The target is a relaxase/mobilization nuclease domain-containing protein from Eubacteriales, possibly just one domain of it: MAVNKTINKRTNTHGAMRNCIEYVLRQDKTSELLTYVTGPYCHNEINYDLVYRTFLEEKKMWNKDTGRMYAHNIISWHKDEQITPEQAFEFGKEFAENWFSGFQTLVAVHKDKDHIHCHLVTNSVSYEDGRK

The starting design is a 90-residue minibinder: MDRDSLIDAIYEKLKAALGGRDRAYAERFLAYVKKRLRDTSDDTLREILAILDSNDDDWLDYWSLIKLVFEVMAILFRSRFGKKDKKKKS

In silico complex, binder last:
Amino acid sequence: MAVNKTINKRTNTHGAMRNCIEYVLRQDKTSELLTYVTGPYCHNEINYDLVYRTFLEEKKMWNKDTGRMYAHNIISWHKDEQITPEQAFEFGKEFAENWFSGFQTLVAVHKDKDHIHCHLVTNSVSYEDGRK
Amino acid sequence: MDRDSLIDAIYEKLKAALGGRDRAYAERFLAYVKKRLRDTSDDTLREILAILDSNDDDWLDYWSLIKLVFEVMAILFRSRFGKKDKKKKS
């Protein structure tokens, strides 16, 4: 059974958001084919600087650049659950599109020795109406 | 309990759990879930209802709510995914 873990960082700042996005996208275990951003602003390529700036510009557009900057969730499957990275990616996209509807979410799949992890990094400000 | 009653019970419990979310968002998400429930076997519906019943407190903090929603969606995804993807992936 898949397990969701929400990462609660004590400092949830612009720098923490940038570092989180960079970590999630620049891991050696991340396949470029298994990365995706929900929402309207990441269309041509996915790199950490573009994703970070897109999240920041959304906050600036709505003038809500305070408080928590992002949420980080990791969905993990043990190797015995016989899920492929592609299946994990599809679930991560579906979860983000339906639970975090209206918020940009970076979805990236990592694989380690015993687990497949789907990282979800979600902007704290909605691109639809600026809600948090 | 018949199938329609199972679906209605699941829907109402999720609706109560989502009471702290934006109304338009909650309605969109609940519509998505109800559609998935209609394609779900009776045994899976009972599994989902049991999970929701074990979390009978209607107001949940954000993290408890996302954990509950995640578990429900994972079960719905596994049910649909196992049947469909195994046939497509050899």

The site centers on a helical stretch of the target, where Phe91, Phe95 and Trp99 offer aromatic surface beside the polar Gln87, Glu90, Glu94 and Asn98. The binder lays helix 4 along this stretch, with helices 1 and 2 adding contacts around target Trp99. All structures and outcomes here are computed predictions, not measurements. Each variant is made from and compared with the baseline, meaning the best design so far.

The first edit is F77N, and the predicted hold on the target is looser. Binder Phe77, on helix 4, rests against target Glu90 and Phe91, whereas the Asn variant cannot be placed reliably. A small amide probably cannot replace the ring's nonpolar surface.

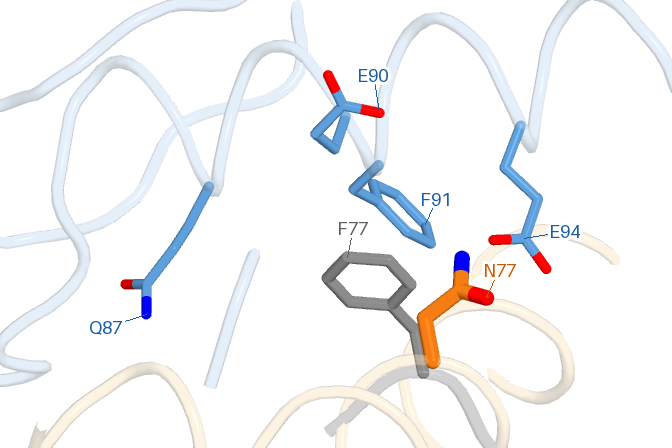
F77N overlaid on the earlier pose, with the old side chain gray, the new one orange, and target Gln87, Glu90, Phe91 and Glu94 blue. In every panel, a dashed line is a polar contact in that particular model; only those that persist from model to model count as bonds in the text.

For A24R, the computed verdict is a loss. Binder Ala24, on helix 2, has no consistent contact with the target, and with Arg the binding mode becomes uncertain. The contacts don't explain this result.

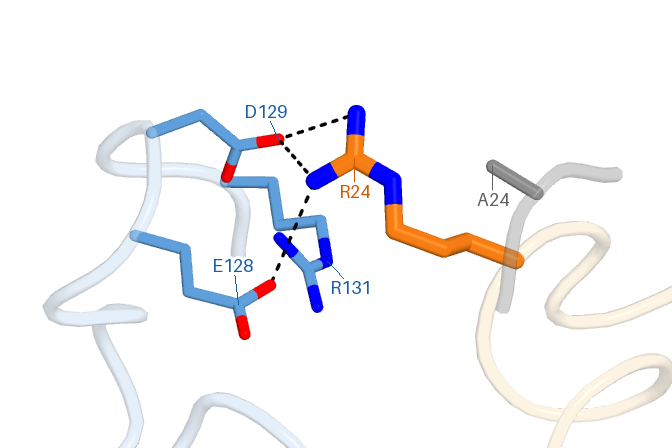
A24R with target Glu128, Asp129 and Arg131.

Variant F77L shows a loss in predicted affinity. Leu keeps the position hydrophobic, yet no dependable complex emerges. This suggests that packing against target Glu90 and Phe91 takes the reach or flat shape of a ring.

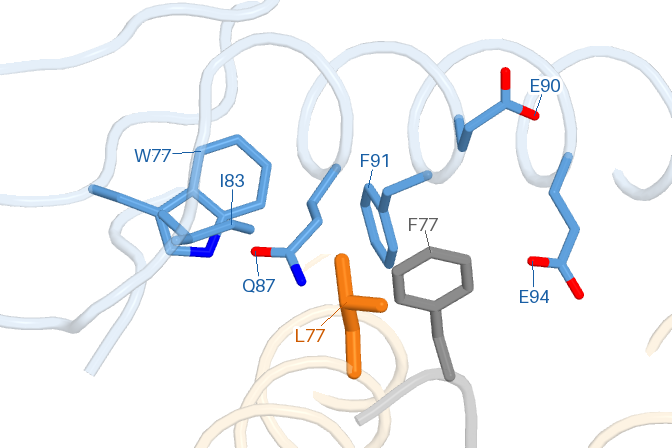
F77L with target Trp77, Ile83, Gln87, Glu90, Phe91 and Glu94.

F77D yields what is expected to be a looser binder, again without a trustworthy pose. Asp removes the ring that meets target Phe91 and would put a negative charge near target Glu90 and Glu94, both plausible costs.

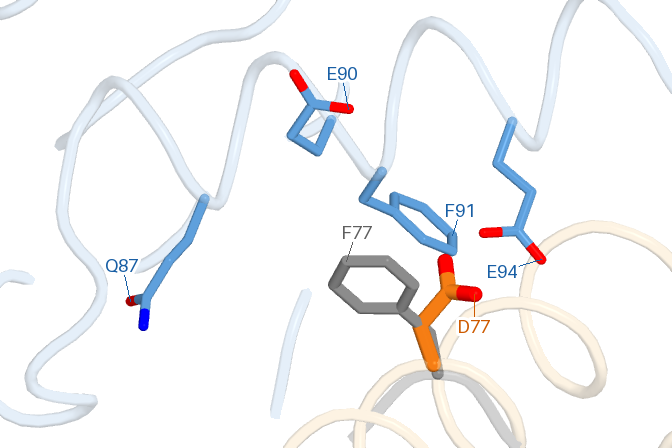
F77D overlaid on the earlier pose, with target Gln87, Glu90, Phe91 and Glu94.

With L18M, the modelled hold tightens. This helix 1 position lies against target Trp99 both before and after the edit. Since the partner is the same, the reason is unclear, though flexible, unbranched Met may fit the indole more comfortably. L18M joins the baseline.

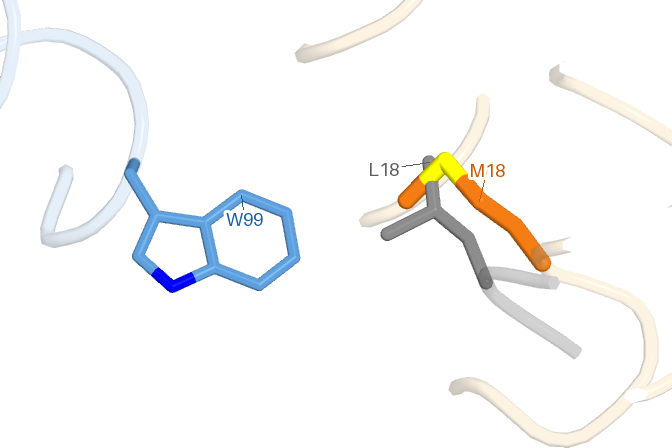
L18M beside target Trp99.

The next edit is F77Y, and the predicted hold is far looser. In this baseline, binder Phe77 touches target Gln87, Glu90 and Phe91, while Tyr gives no convincing placement. The only addition is a hydroxyl, so the spot may lack the room or the hydrogen-bond partner for it.

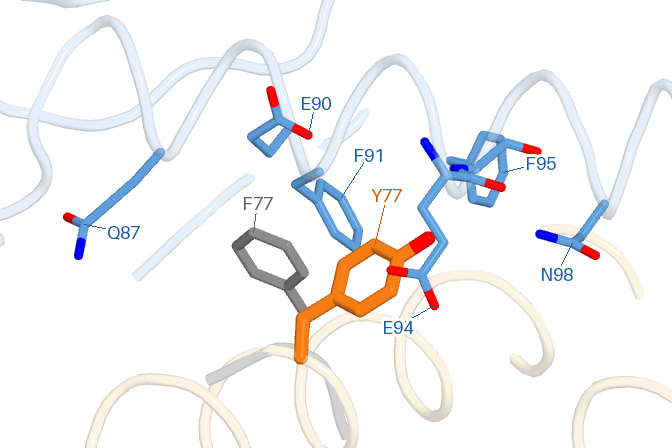
F77Y overlaid on the earlier pose, with target residues including Gln87, Glu90, Phe91 and Glu94.

A74M comes out as a computed gain. Binder Ala74, on helix 4, only grazes target Phe91. Met packs against that ring and also reaches target Trp77 on a strand, so the longer side chain probably fills nonpolar space that Ala leaves open. A74M is carried forward with L18M.

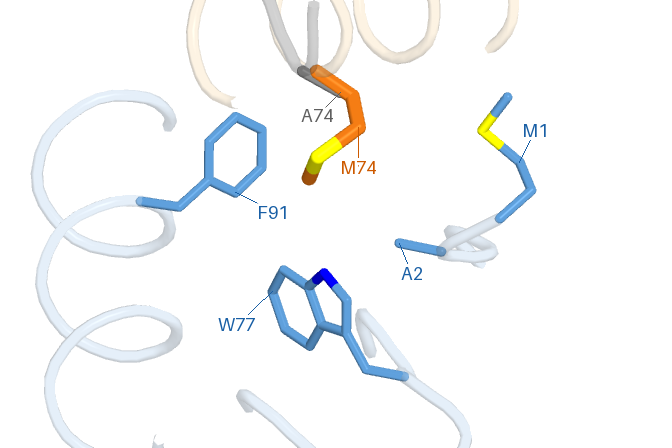
A74M with target Met1, Ala2, Trp77 and Phe91.

Variant Y25H shows about the same predicted affinity. In this baseline's model, binder Tyr25 on helix 2 just brushes target Ser101 and Arg131. His sits against target Trp99 and hydrogen-bonds to its backbone, but Tyr does that too in the starting design, so these may not be real additions. Tyr stays.

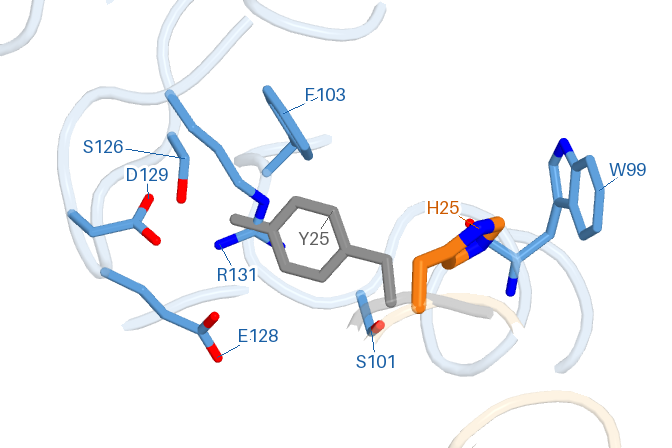
Y25H with target residues including Trp99, Ser101 and Arg131.

L65P yields a looser binder in the prediction. Pro, on helix 4, still touches target Trp99 as Leu does, and binder Met73 gains contact with target Asn98. However, binder Met18 and Phe29 come off Trp99, and binder Arg28 loses its salt bridge to target Glu128. Proline lacks a backbone NH and may distort the helix enough to shift its neighbors.

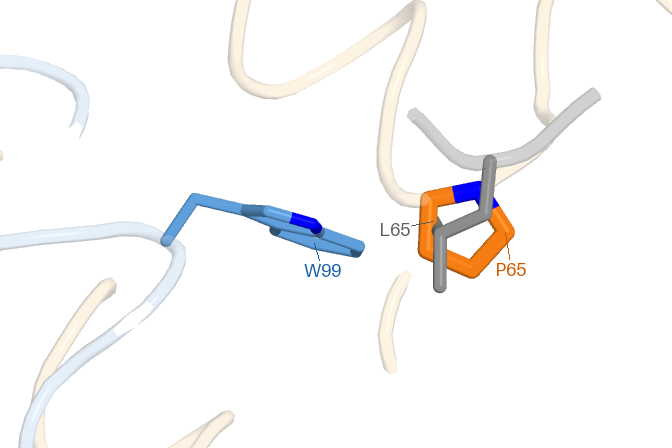
L65P beside target Trp99.

With Y32N, the modelled hold loosens sharply. Binder Tyr32, on helix 2, hydrogen-bonds to target Glu94 and lies against both Glu94 and Asn98. Asn hardly reaches Asn98 and seems too short to do either job. Elsewhere, binder Phe70 loses target Val3, and new contacts from binder Tyr62 to target Trp99 and binder Met73 to target Asn98 do not compensate.

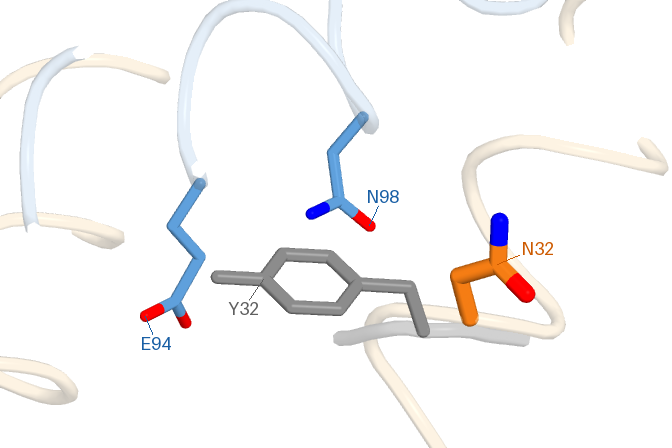
Y32N with target Glu94 and Asn98.

F77L comes up again, now alongside L18M and A74M, and the predicted hold is far looser. The ring's contacts with target Gln87, Glu90 and Phe91 give way to an uncertain pose. The added packing from nearby binder Met74 apparently does not make Phe dispensable.

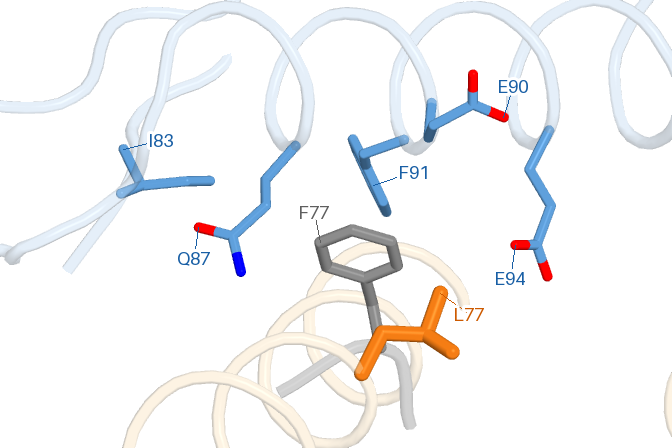
F77L overlaid on the earlier pose, with target Ile83, Gln87, Glu90, Phe91 and Glu94.

For F70V, the computed verdict is a gain. Binder Phe70, on helix 4, spreads across target Ala2, Val3, Asn4, Ile75, Phe91 and Phe95. Val keeps Ile75, Phe91 and Phe95, while binder Ile66 picks up target Asn4. The ring may have crowded the target's N-terminal segment, in which case touching more residues was no advantage. F70V joins the baseline.

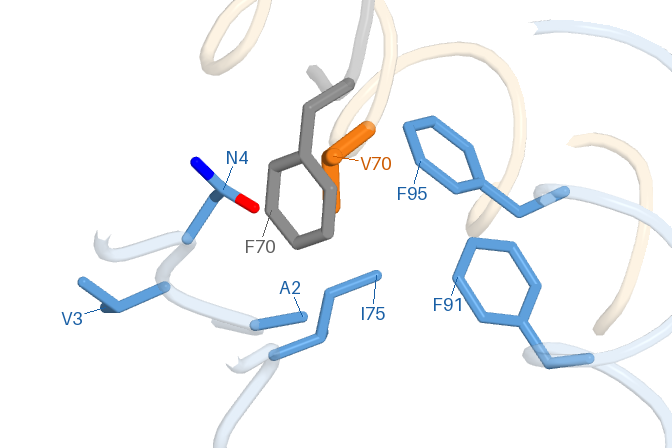
F70V with target Ala2, Val3, Asn4, Ile75, Phe91 and Phe95.

Variant I66T shows essentially no change in predicted affinity. Binder Ile66, on helix 4, sits against target Asn4, Phe95 and Trp99, and the smaller, more polar Thr only skims them. Close packing here seems to contribute little. The baseline keeps Ile.

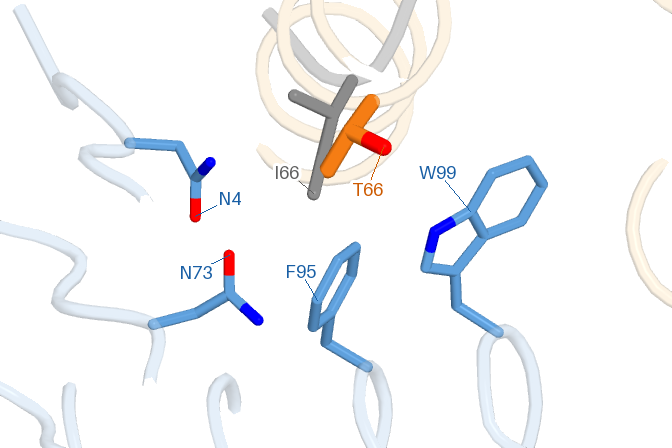
I66T with target Asn4, Asn73, Phe95 and Trp99.

Y25W yields a binder predicted to be about equivalent to the baseline. Here both Tyr and Trp lean on target Trp99 and hydrogen-bond to its backbone, so the larger ring appears to add nothing. It is not kept.

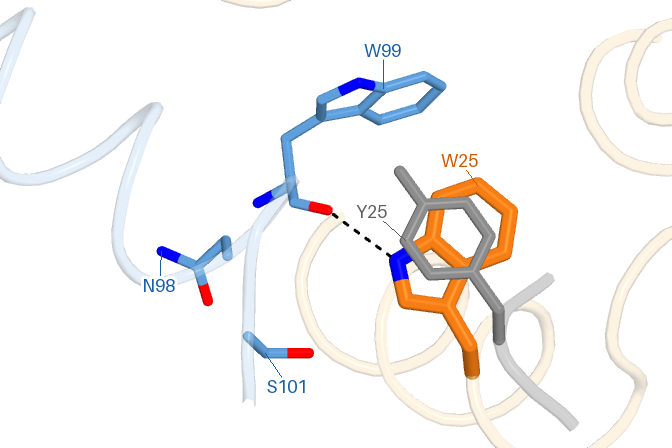
Y25W with target Asn98, Trp99 and Ser101.

With K86E, the modelled hold is about unchanged. Neither side chain, in the binder's C-terminal tail, makes lasting contact with the target. Elsewhere, binder Tyr25 leaves target Trp99, binder Arg21 takes over the backbone hydrogen bond, and target Arg131 trades the nearby like charge of binder Arg28 for a salt bridge with binder Asp22. These shifts may just be variation between models. Lys stays.

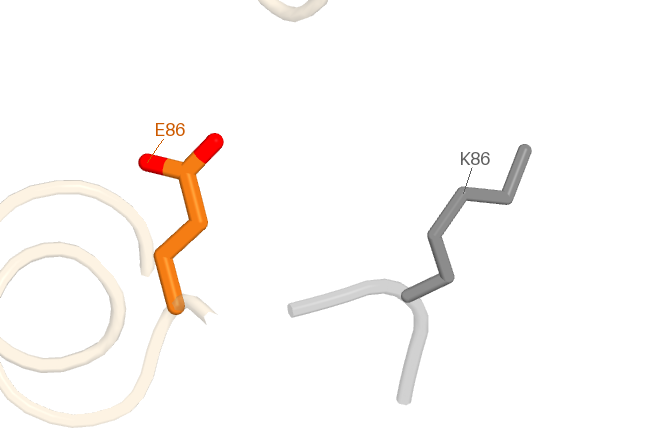
K86E, with the old binder overlaid on the new pose and no target residue close enough to draw.

A24R is applied to the current baseline, and the predicted hold is neither tighter nor looser. Where Ala has no regular partner, Arg forms a salt bridge with target Asp129 but also approaches target Arg131, so attraction and repulsion may cancel. Binder Tyr25 moves from target Trp99 to Phe103, and binder Arg21 bonds to the Trp99 backbone instead. The edit is not kept, though its earlier loss suggests that its effect depends on the background.

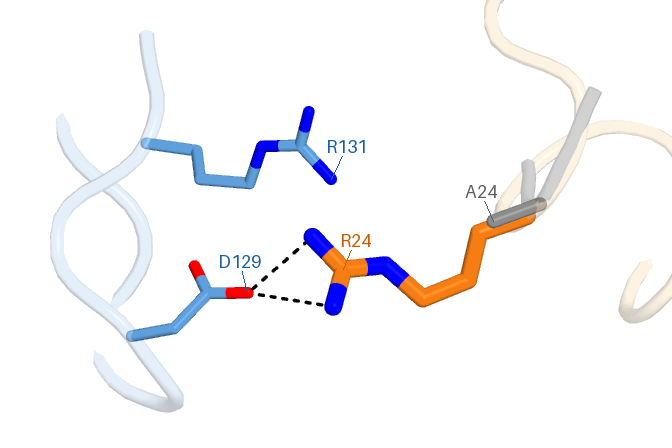
A24R with target Asp129 and Arg131.

The best design overall is L18M+F70V+A74M, which has a confidently modelled interface and is predicted to bind far better than the start: MDRDSLIDAIYEKLKAAMGGRDRAYAERFLAYVKKRLRDTSDDTLREILAILDSNDDDWLDYWSLIKLVVEVMMILFRSRFGKKDKKKKS

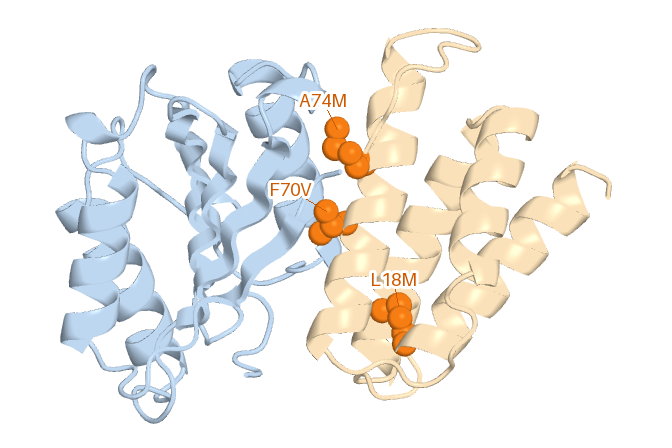
The final complex, with the target pale blue, the binder pale orange, and the side chains from L18M+F70V+A74M as orange spheres.

For this target, the predictions favor a helix whose nonpolar side chains are sized to fit around target Phe91 and Phe95. Binder position 77 wants Phe, since Asn, Asp, Leu and even Tyr all do worse. Position 74 benefits from the reach of Met, which in the final model meets target Trp77, Ile83 and Phe91, while position 70 prefers compact Val to Phe. Around target Trp99, the favored design gathers binder Met18, Tyr25, Phe29, Leu65, Ile66 and Val69, with Met preferred to Leu at 18.

At the polar rim, the predictions favor Tyr at binder position 32, long enough to both pack against and hydrogen-bond to target Glu94. Salt bridges from binder Arg80 to target Glu94 and binder Arg28 to target Glu128 are also present, though no variant tests them directly. There is latitude for His or Trp at binder position 25, Thr at 66 and Glu at 86, while Arg at 24 is neutral at best. The edits to avoid are replacing binder Phe77, shortening Tyr32 to Asn, and putting proline into helix 4 at position 65.